The target is a ClbS/DfsB family four-helix bundle protein from Actinomycetes, possibly a single domain of the full protein.

Target sequence: MKAMARPRTKAELLDAASAQYRKLEQLVASMGAPMQEATFSFTGDRKHVEPHWRRDRDLRDVLAHLHSWQRMLVDWVSANRAGSPRPFLPDGYHWRTTPALNQRIWAEYQDMSLERVSAMLAESHADVLALIEGFSDEELFTKAYFSWTGTTSLGSYCVSATSSHYDWALKKLRVHMAMA

Starting minibinder, 66 residues: MSEEELEDELYDEFFKELLEDASELEDEIREVYEEEGLDDEDLYSQLFEDPTELMEKIFQKWKKKR

Folding the sequences together gives this model.
Amino acid sequence: MKAMARPRTKAELLDAASAQYRKLEQLVASMGAPMQEATFSFTGDRKHVEPHWRRDRDLRDVLAHLHSWQRMLVDWVSANRAGSPRPFLPDGYHWRTTPALNQRIWAEYQDMSLERVSAMLAESHADVLALIEGFSDEELFTKAYFSWTGTTSLGSYCVSATSSHYDWALKKLRVHMAMA
Amino acid sequence: MSEEELEDELYDEFFKELLEDASELEDEIREVYEEEGLDDEDLYSQLFEDPTELMEKIFQKWKKKR
Repeated sequence: MKAMARPRTKAELLDAASAQYRKLEQLVASMGAPMQEATFSFTGDRKHVEPHWRRDRDLRDVLAHLHSWQRMLVDWVSANRAGSPRPFLPDGYHWRTTPALNQRIWAEYQDMSLERVSAMLAESHADVLALIEGFSDEELFTKAYFSWTGTTSLGSYCVSATSSHYDWALKKLRVHMAMA
Repeated sequence: MSEEELEDELYDEFFKELLEDASELEDEIREVYEEEGLDDEDLYSQLFEDPTELMEKIFQKWKKKR
């Protein structure tokens, strides 16, 4: 079975976001508490050399990363709709220079428990779904419908912050479980 | 403007096209996969992660075509 195509309609986006979040919840629930709190061990597989494999040390870090990108999306949309235009990335960052941004994000959550971060992710997930529900299919998937999305659709940002990013988390966590 | 800063701005433009899943990038992606001997990679699940060597190679092909 081939991987599902990237959502291109409001209905597909909502379905994929909900389905992949549910899978993430189910995977985490299938872990025992020791596994949920365990430090990752990604040293046994040469395929896992990208910086994010070393950045994220445990499940809490993965969930915080997902949450933070969803918060960025919600805040960006809210600011632009309120007439306070701003780019998606914080000042001083480019997409090519995101390692520094992602490391800053990582550092922000080091004092938080897994339980607290899990609740924060559930909250931001719901906020993104509510955000999506508030736009029409045309608003979400017509390129450059909003000036502040540039040559991109708002829906594409939403896909990347939900179903696609959940897929990334699921793959990482499955590797963790396989190596336990 | 430094060369590095210009490259970062061009990469931002490239990234917006990749985020939109524009069909014009399918050829560049395919070429890099073939050149590197790669079978499978889900590029879209990694868009918010650190740039990869694969993404850099796709970017260079995109930039050359422009």

The site on the target combines helical residues, including Arg55, His65, Trp69, His165 and Trp168, with loops bearing Arg6, His94 to Arg96, and Thr151 to Ser153. All structures and binding effects described here are computed, not measured. Each mutant changes the incumbent, the best binder so far, and its changes carry forward only if it replaces that design.

Q: What follows from p.Asp12Tyr + p.Ser45Trp, in binder helices 1 and 3?

A: The model makes binding far less likely. Asp12 originally hydrogen-bonds to target His94 and the Trp95 backbone, while Ser45 rests against target Asp167 and Trp168. With both enlarged to aromatics, the binder cannot be placed reliably, and neither change can be blamed alone.

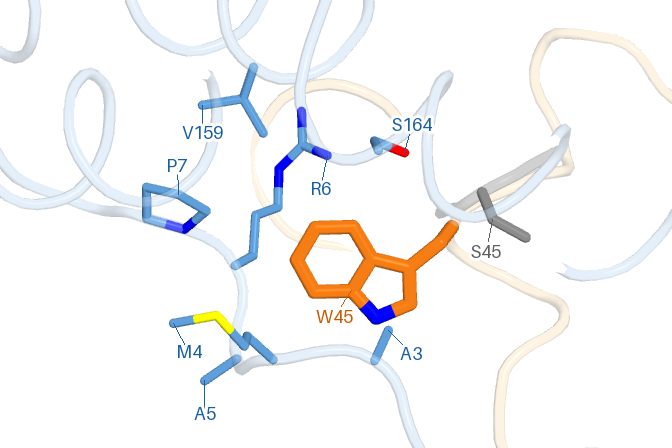
Binder p.Ser45Trp, old side chain gray and new orange, with target residues including Arg6, Val159 and Ser164 in blue. These views use one predicted model apiece and draw its polar contacts as dashes; the text goes by what most predictions agree on, which may be fewer bonds.

Q: How does p.Ser45Trp + p.Glu56Asp, in helices 3 and 4, fare?

A: It is predicted to be damaging. Trp45 keeps target Trp168 but trades Asp167 for Lys171, and the shorter Asp56 retains the salt bridge to target Arg96. Binder Lys16 and Leu19 lose contacts with target Thr152, perhaps because the bulky ring shifts the binder.

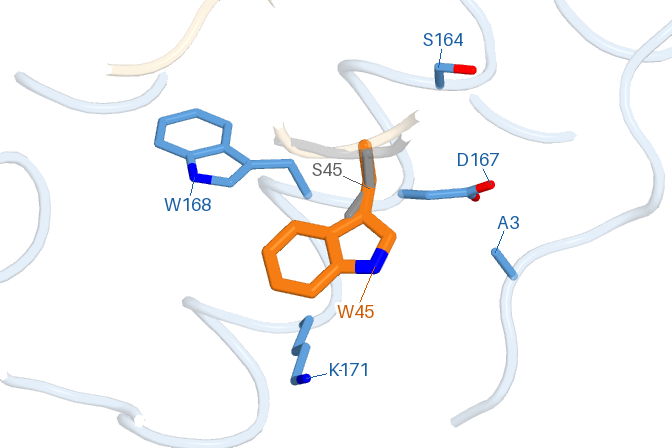
Binder p.Ser45Trp beside target Asp167, Trp168 and Lys171.

Q: What about p.Glu7Asp + p.Lys16Gln, both in helix 1?

A: The pair is predicted to be tolerated, and the incumbent stays. Asp7 preserves the salt bridge to target Arg96. Where the Lys16 backbone bonds to target Thr152, Gln16 bonds to target Tyr157 and the Thr151 and Thr152 backbone, without evident benefit.

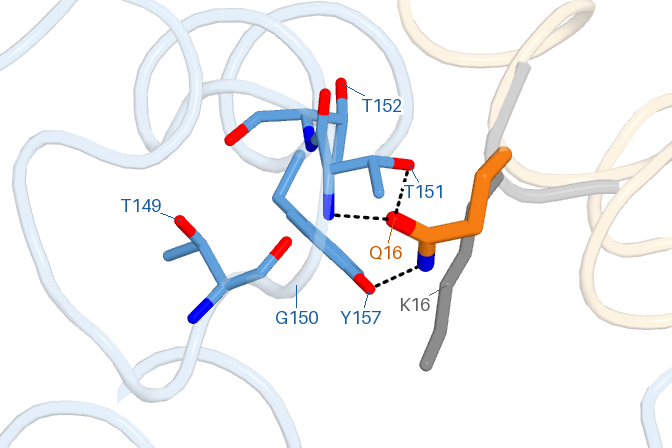
Binder p.Lys16Gln with target Thr151, Thr152 and Tyr157.

Q: What does p.Asp8Tyr + p.Pro51Lys do, in helix 1 and the loop after helix 3?

A: Modelled binding is about as likely as before, so neither is kept. Tyr8 extends contact from target His94 to Arg96 and Thr97. Lys51 gives up proline's contacts with target Arg96 and Pro99 and only grazes Glu50. A gain and a loss may cancel.

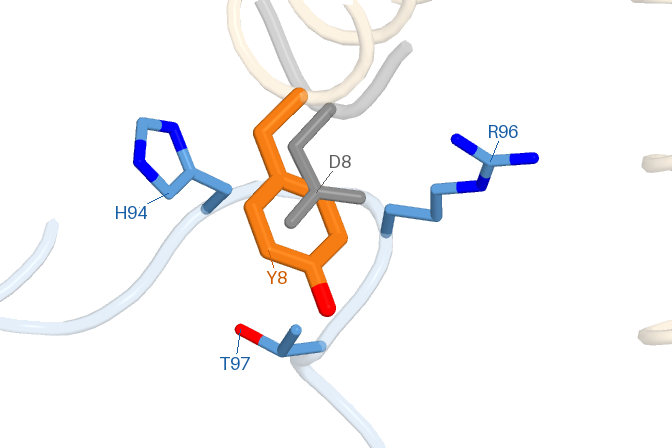
Binder p.Asp8Tyr with target His94, Arg96 and Thr97.

Q: How does the helix 1 mutant p.Phe15Tyr + p.Glu20Lys compare?

A: It is less likely to bind, by the model. Either ring at position 15 meets target Trp95, but Lys20 loses glutamate's hydrogen bonds to target Ser153 and puts positive charge beside target Lys143. Repulsion is plausible, though tyrosine's hydroxyl may also contribute.

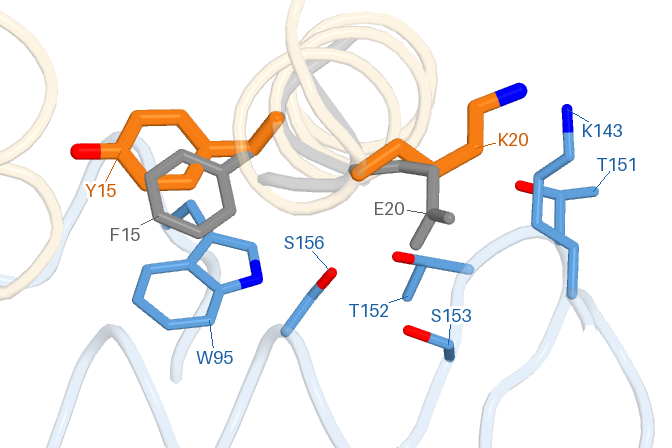
Binder p.Phe15Tyr + p.Glu20Lys with target Trp95, Lys143 and Ser153.

Q: What comes of p.Tyr44Asp + p.Phe59Gln, in helices 3 and 4?

A: Severe damage is predicted. In the incumbent, Tyr44 lies against target Arg6 and Phe59 just brushes target Arg96. The mutant has no dependable placement; making both aromatics polar might undermine the interface or the binder's own fold.

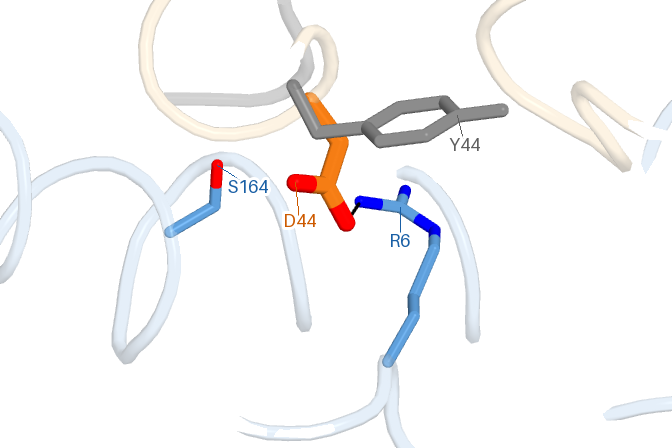
Binder p.Tyr44Asp with target Arg6 and Ser164.

Q: What is the effect of p.Asp12His alone, in helix 1?

A: The model finds binding less likely. His12 still touches target Trp95 but loses the hydrogen bonds to its backbone and to His94. This target loop appears to prefer a compact carboxylate as its partner.

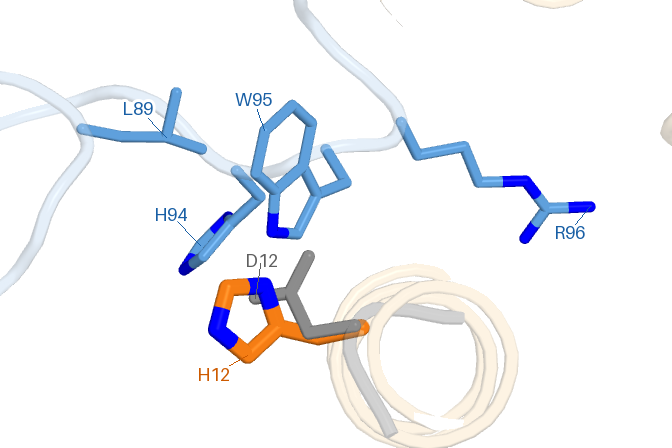
Binder p.Asp12His with target His94, Trp95 and Arg96.

Q: What happens with p.Glu49Gln + p.Glu53Pro, in the loop and helix 4?

A: This mutant is predicted to be advantageous and becomes the incumbent. Gln49 replaces the salt bridge to target Arg55 with a hydrogen bond, keeps those to His65 and His165, and adds a backbone bond to target Thr98. Position 53 has no lasting target contact in either form. A neutral amide may be easier to bury, or proline may steady the helix start; the two effects are not separated.

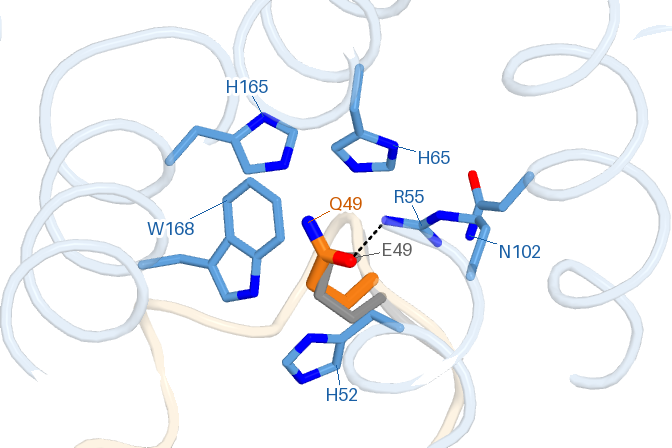
Binder p.Glu49Gln among target Arg55, His65, His165 and Trp168.

Q: How does p.Glu20Ala, in helix 1, turn out?

A: It is predicted to be tolerated, but is not adopted. Ala20 keeps contact with target Thr152 while losing hydrogen bonds to Ser153 and Ser156. These seem dispensable, perhaps because binder Asp21 gains a salt bridge to target Lys143.

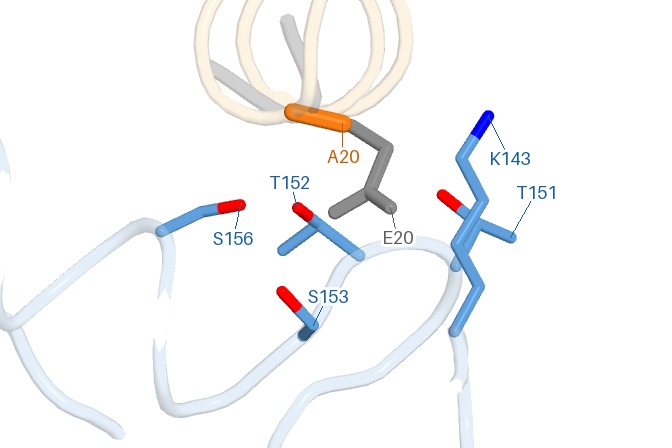
Binder p.Glu20Ala with target Lys143, Thr152, Ser153 and Ser156.

Q: And p.Tyr11Glu + p.Tyr44Trp, in helices 1 and 3?

A: By the model, this mutant is far less likely to bind. Tyr11 normally leans on target Trp95 and Arg96, and Tyr44 on target Arg6. No trustworthy complex emerges, so removing one ring, enlarging the other, or both could be responsible.

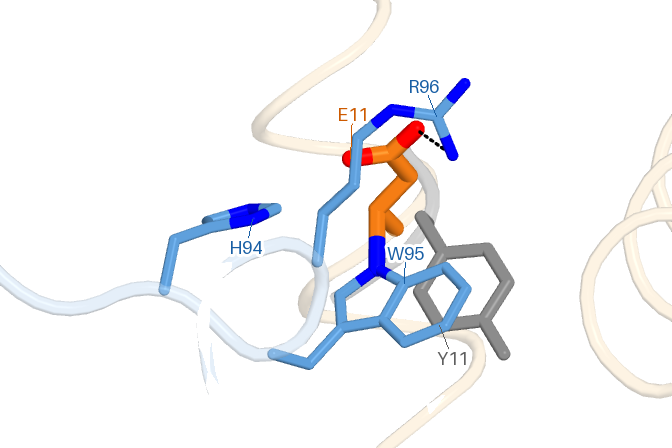
Binder p.Tyr11Glu with target His94, Trp95 and Arg96.

Q: What results from p.Phe15Arg + p.Leu47Phe, also in helices 1 and 3?

A: The pair is predicted to be highly damaging. Position 15 still meets target Trp95, as does Phe47, where leucine only skims it. Binder Asp42 loses its salt bridge to target Lys171. A charge or extra bulk beside the tryptophan may disturb the fit.

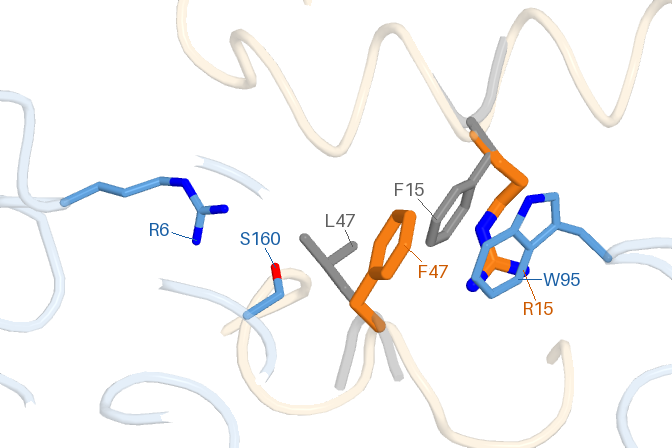
Binder p.Phe15Arg + p.Leu47Phe with target Arg6, Trp95 and Ser160.

Q: How does the loop change p.Gln49Phe fare?

A: Binding becomes less likely in the model. Glutamine's hydrogen bonds to target Arg55, His65 and His165 disappear. Phe49 instead enters the pocket lined by target Trp69, Trp95 and Ala161, which binder Phe48 fills in the incumbent, suggesting a rearranged loop.

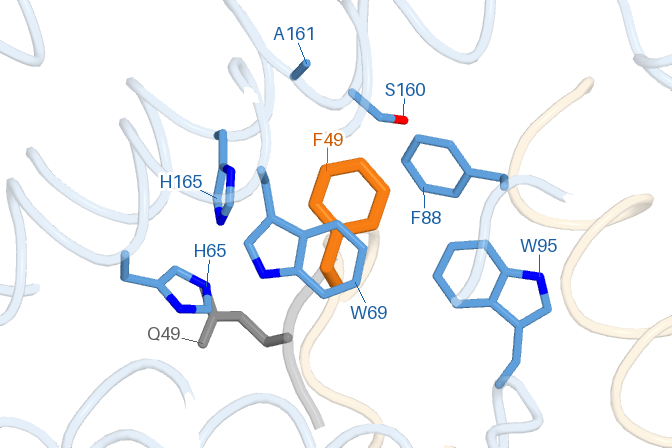
Binder p.Gln49Phe among target His65, Trp69, Trp95 and His165.

Q: What does p.Leu19Ser + p.Phe48Leu do, in helix 1 and the loop?

A: The predicted damage is large. Ser19 keeps a backbone bond to target Arg6 but loses leucine's packing against Thr152, Ser156 and Tyr157. Leu48 leaves the aromatic pocket and scarcely reaches target Arg6. Either lost hydrophobic anchor could matter.

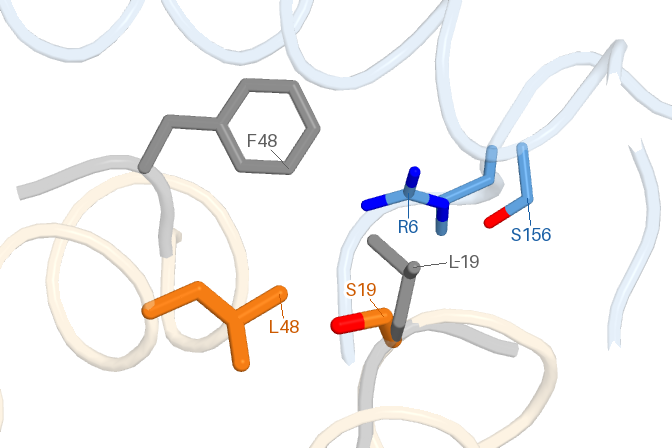
Binder p.Leu19Ser + p.Phe48Leu near target Arg6 and Ser156, with the old binder overlaid on the new pose.

Q: What about p.Leu47Asp, in helix 3?

A: The model rates it much less likely to bind. Leu47 only lightly contacts target Arg6, Trp95 and Ser160. Asp47 bonds to target His65 and His165, the usual partners of binder Gln49, which moves toward target Trp69. Leucine may therefore help hold the loop in register.

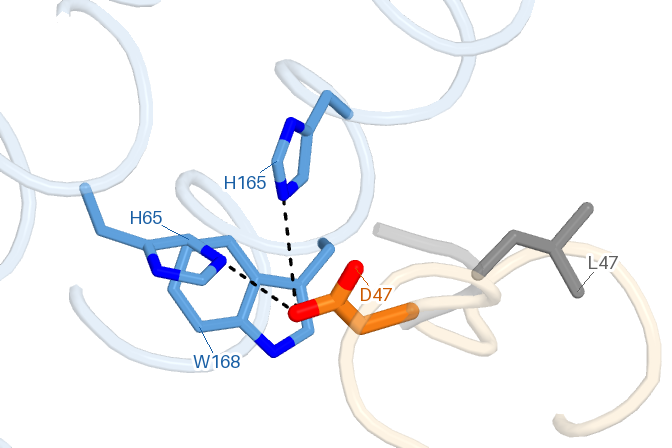
Binder p.Leu47Asp near target His65, His165 and Trp168, with the old binder overlaid on the new pose.

Q: What follows from the loop change p.Pro51Ile?

A: It is more likely to bind, by the model, and is carried forward. Ile51 rests against target Glu50 instead of Arg96 and Pro99. Binder Asp8 gains a salt bridge to target Arg96, and the Phe48 backbone switches from target His65 to Asn102. Removing proline may let the loop resettle, but lysine here, paired with p.Asp8Tyr, brings no gain, so the replacement probably matters too.

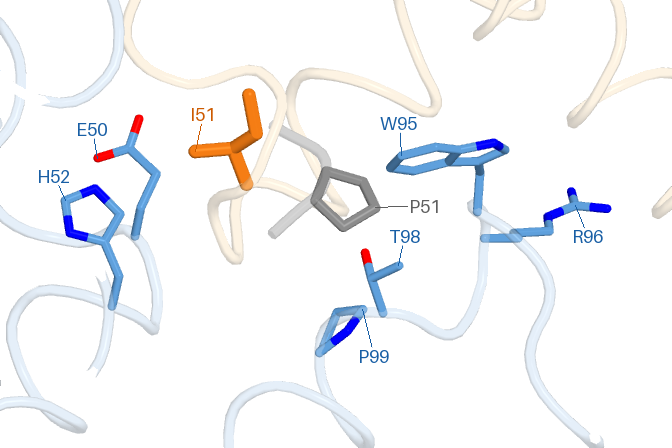
Binder p.Pro51Ile with target Glu50, Arg96 and Pro99.

Q: How does p.Asp40Pro + p.Leu54Val, in helices 3 and 4, compare?

A: Predicted to be advantageous, this mutant takes over as incumbent. Position 40 has no persistent target contact before or after, and position 54 only grazes target Glu50 throughout. The contacts do not explain the gain.

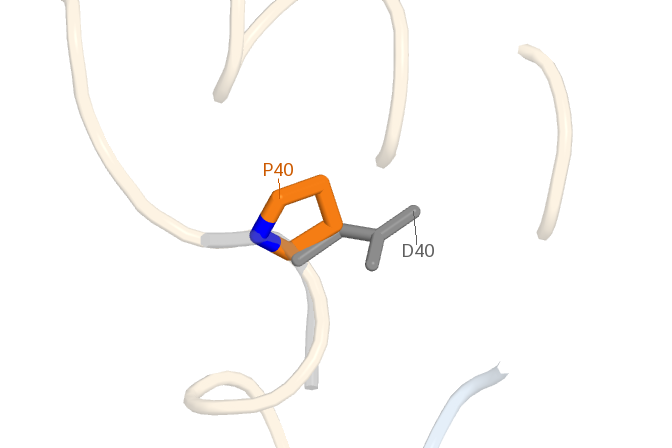
Binder p.Asp40Pro, with no target residue near enough to draw.

Q: What happens with p.Asp12Val + p.Phe15Leu, in helix 1?

A: Modelled binding is far less likely, and the binder's position becomes uncertain. Valine cannot reproduce aspartate's side-chain hydrogen bonds to the target's His94 and Trp95 loop, and leucine offers Trp95 no aromatic face. Either loss may contribute.

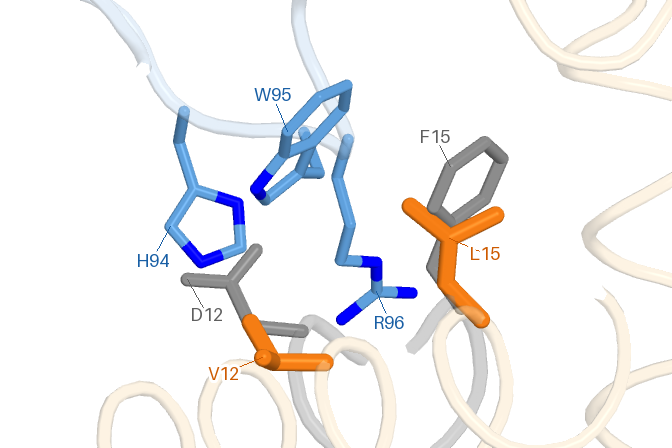
Binder p.Asp12Val + p.Phe15Leu with target His94, Trp95 and Arg96.

Q: What is the effect of p.Glu7Arg, in helix 1?

A: It is predicted to be severely damaging. Glu7 makes only glancing contact with target Arg96 in this incumbent, yet the mutant finds no reliable placement. Repulsion between the arginines would fit, as aspartate is tolerated here.

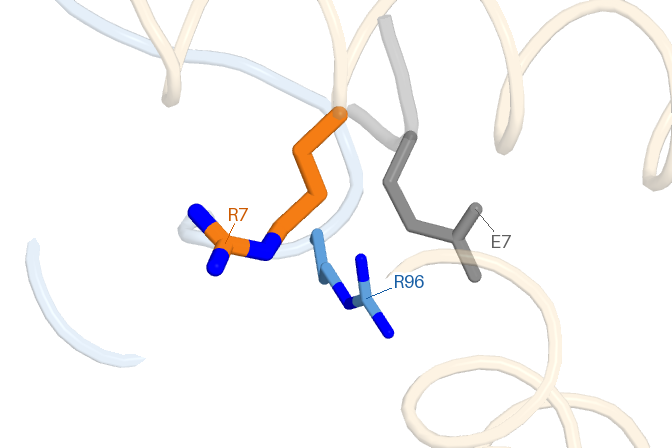
Binder p.Glu7Arg near target Arg96, with the mutant overlaid on the earlier design's pose.

The best design overall carries p.Asp40Pro + p.Glu49Gln + p.Pro51Ile + p.Glu53Pro + p.Leu54Val. By the model, it is far more likely to bind than the starting design, and its interface is confidently predicted.

Final sequence: MSEEELEDELYDEFFKELLEDASELEDEIREVYEEEGLDPEDLYSQLFQDITPVMEKIFQKWKKKR

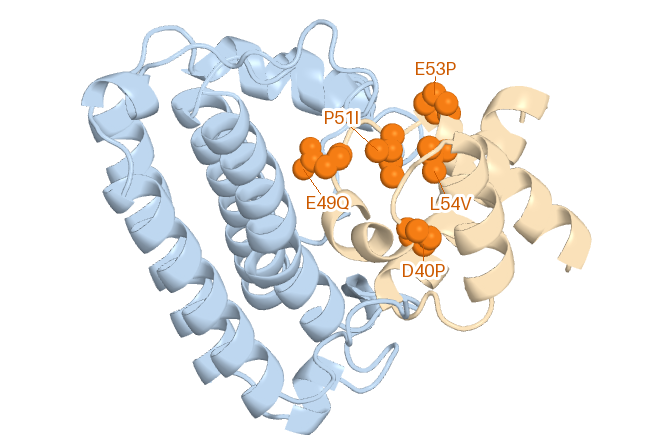
The whole final complex, target pale blue and binder pale orange, with side chains that differ from the start as orange spheres.

The predictions favor a binder that engages this target through helix 1 and the loop after helix 3. On the helix, they favor aromatic Tyr11 and Phe15 against target Trp95, Asp12 hydrogen-bonding to that same target loop, acidic residues near target Arg96, and hydrophobic Leu19 against target Tyr157. In the loop, they favor Phe48 in the aromatic pocket, polar Gln49 between target His65 and His165, and isoleucine at 51. Support for positions 11, 15, 19 and 48 comes only from paired changes, as does that for Pro40, Pro53 and Val54, which make little or no target contact.

Binder positions 16 and 20 appear more forgiving, accepting glutamine and alanine respectively. The predictions argue against positive charge at 7, replacing Asp12, an acid at 47, phenylalanine at 49 and, less certainly, tryptophan at 45.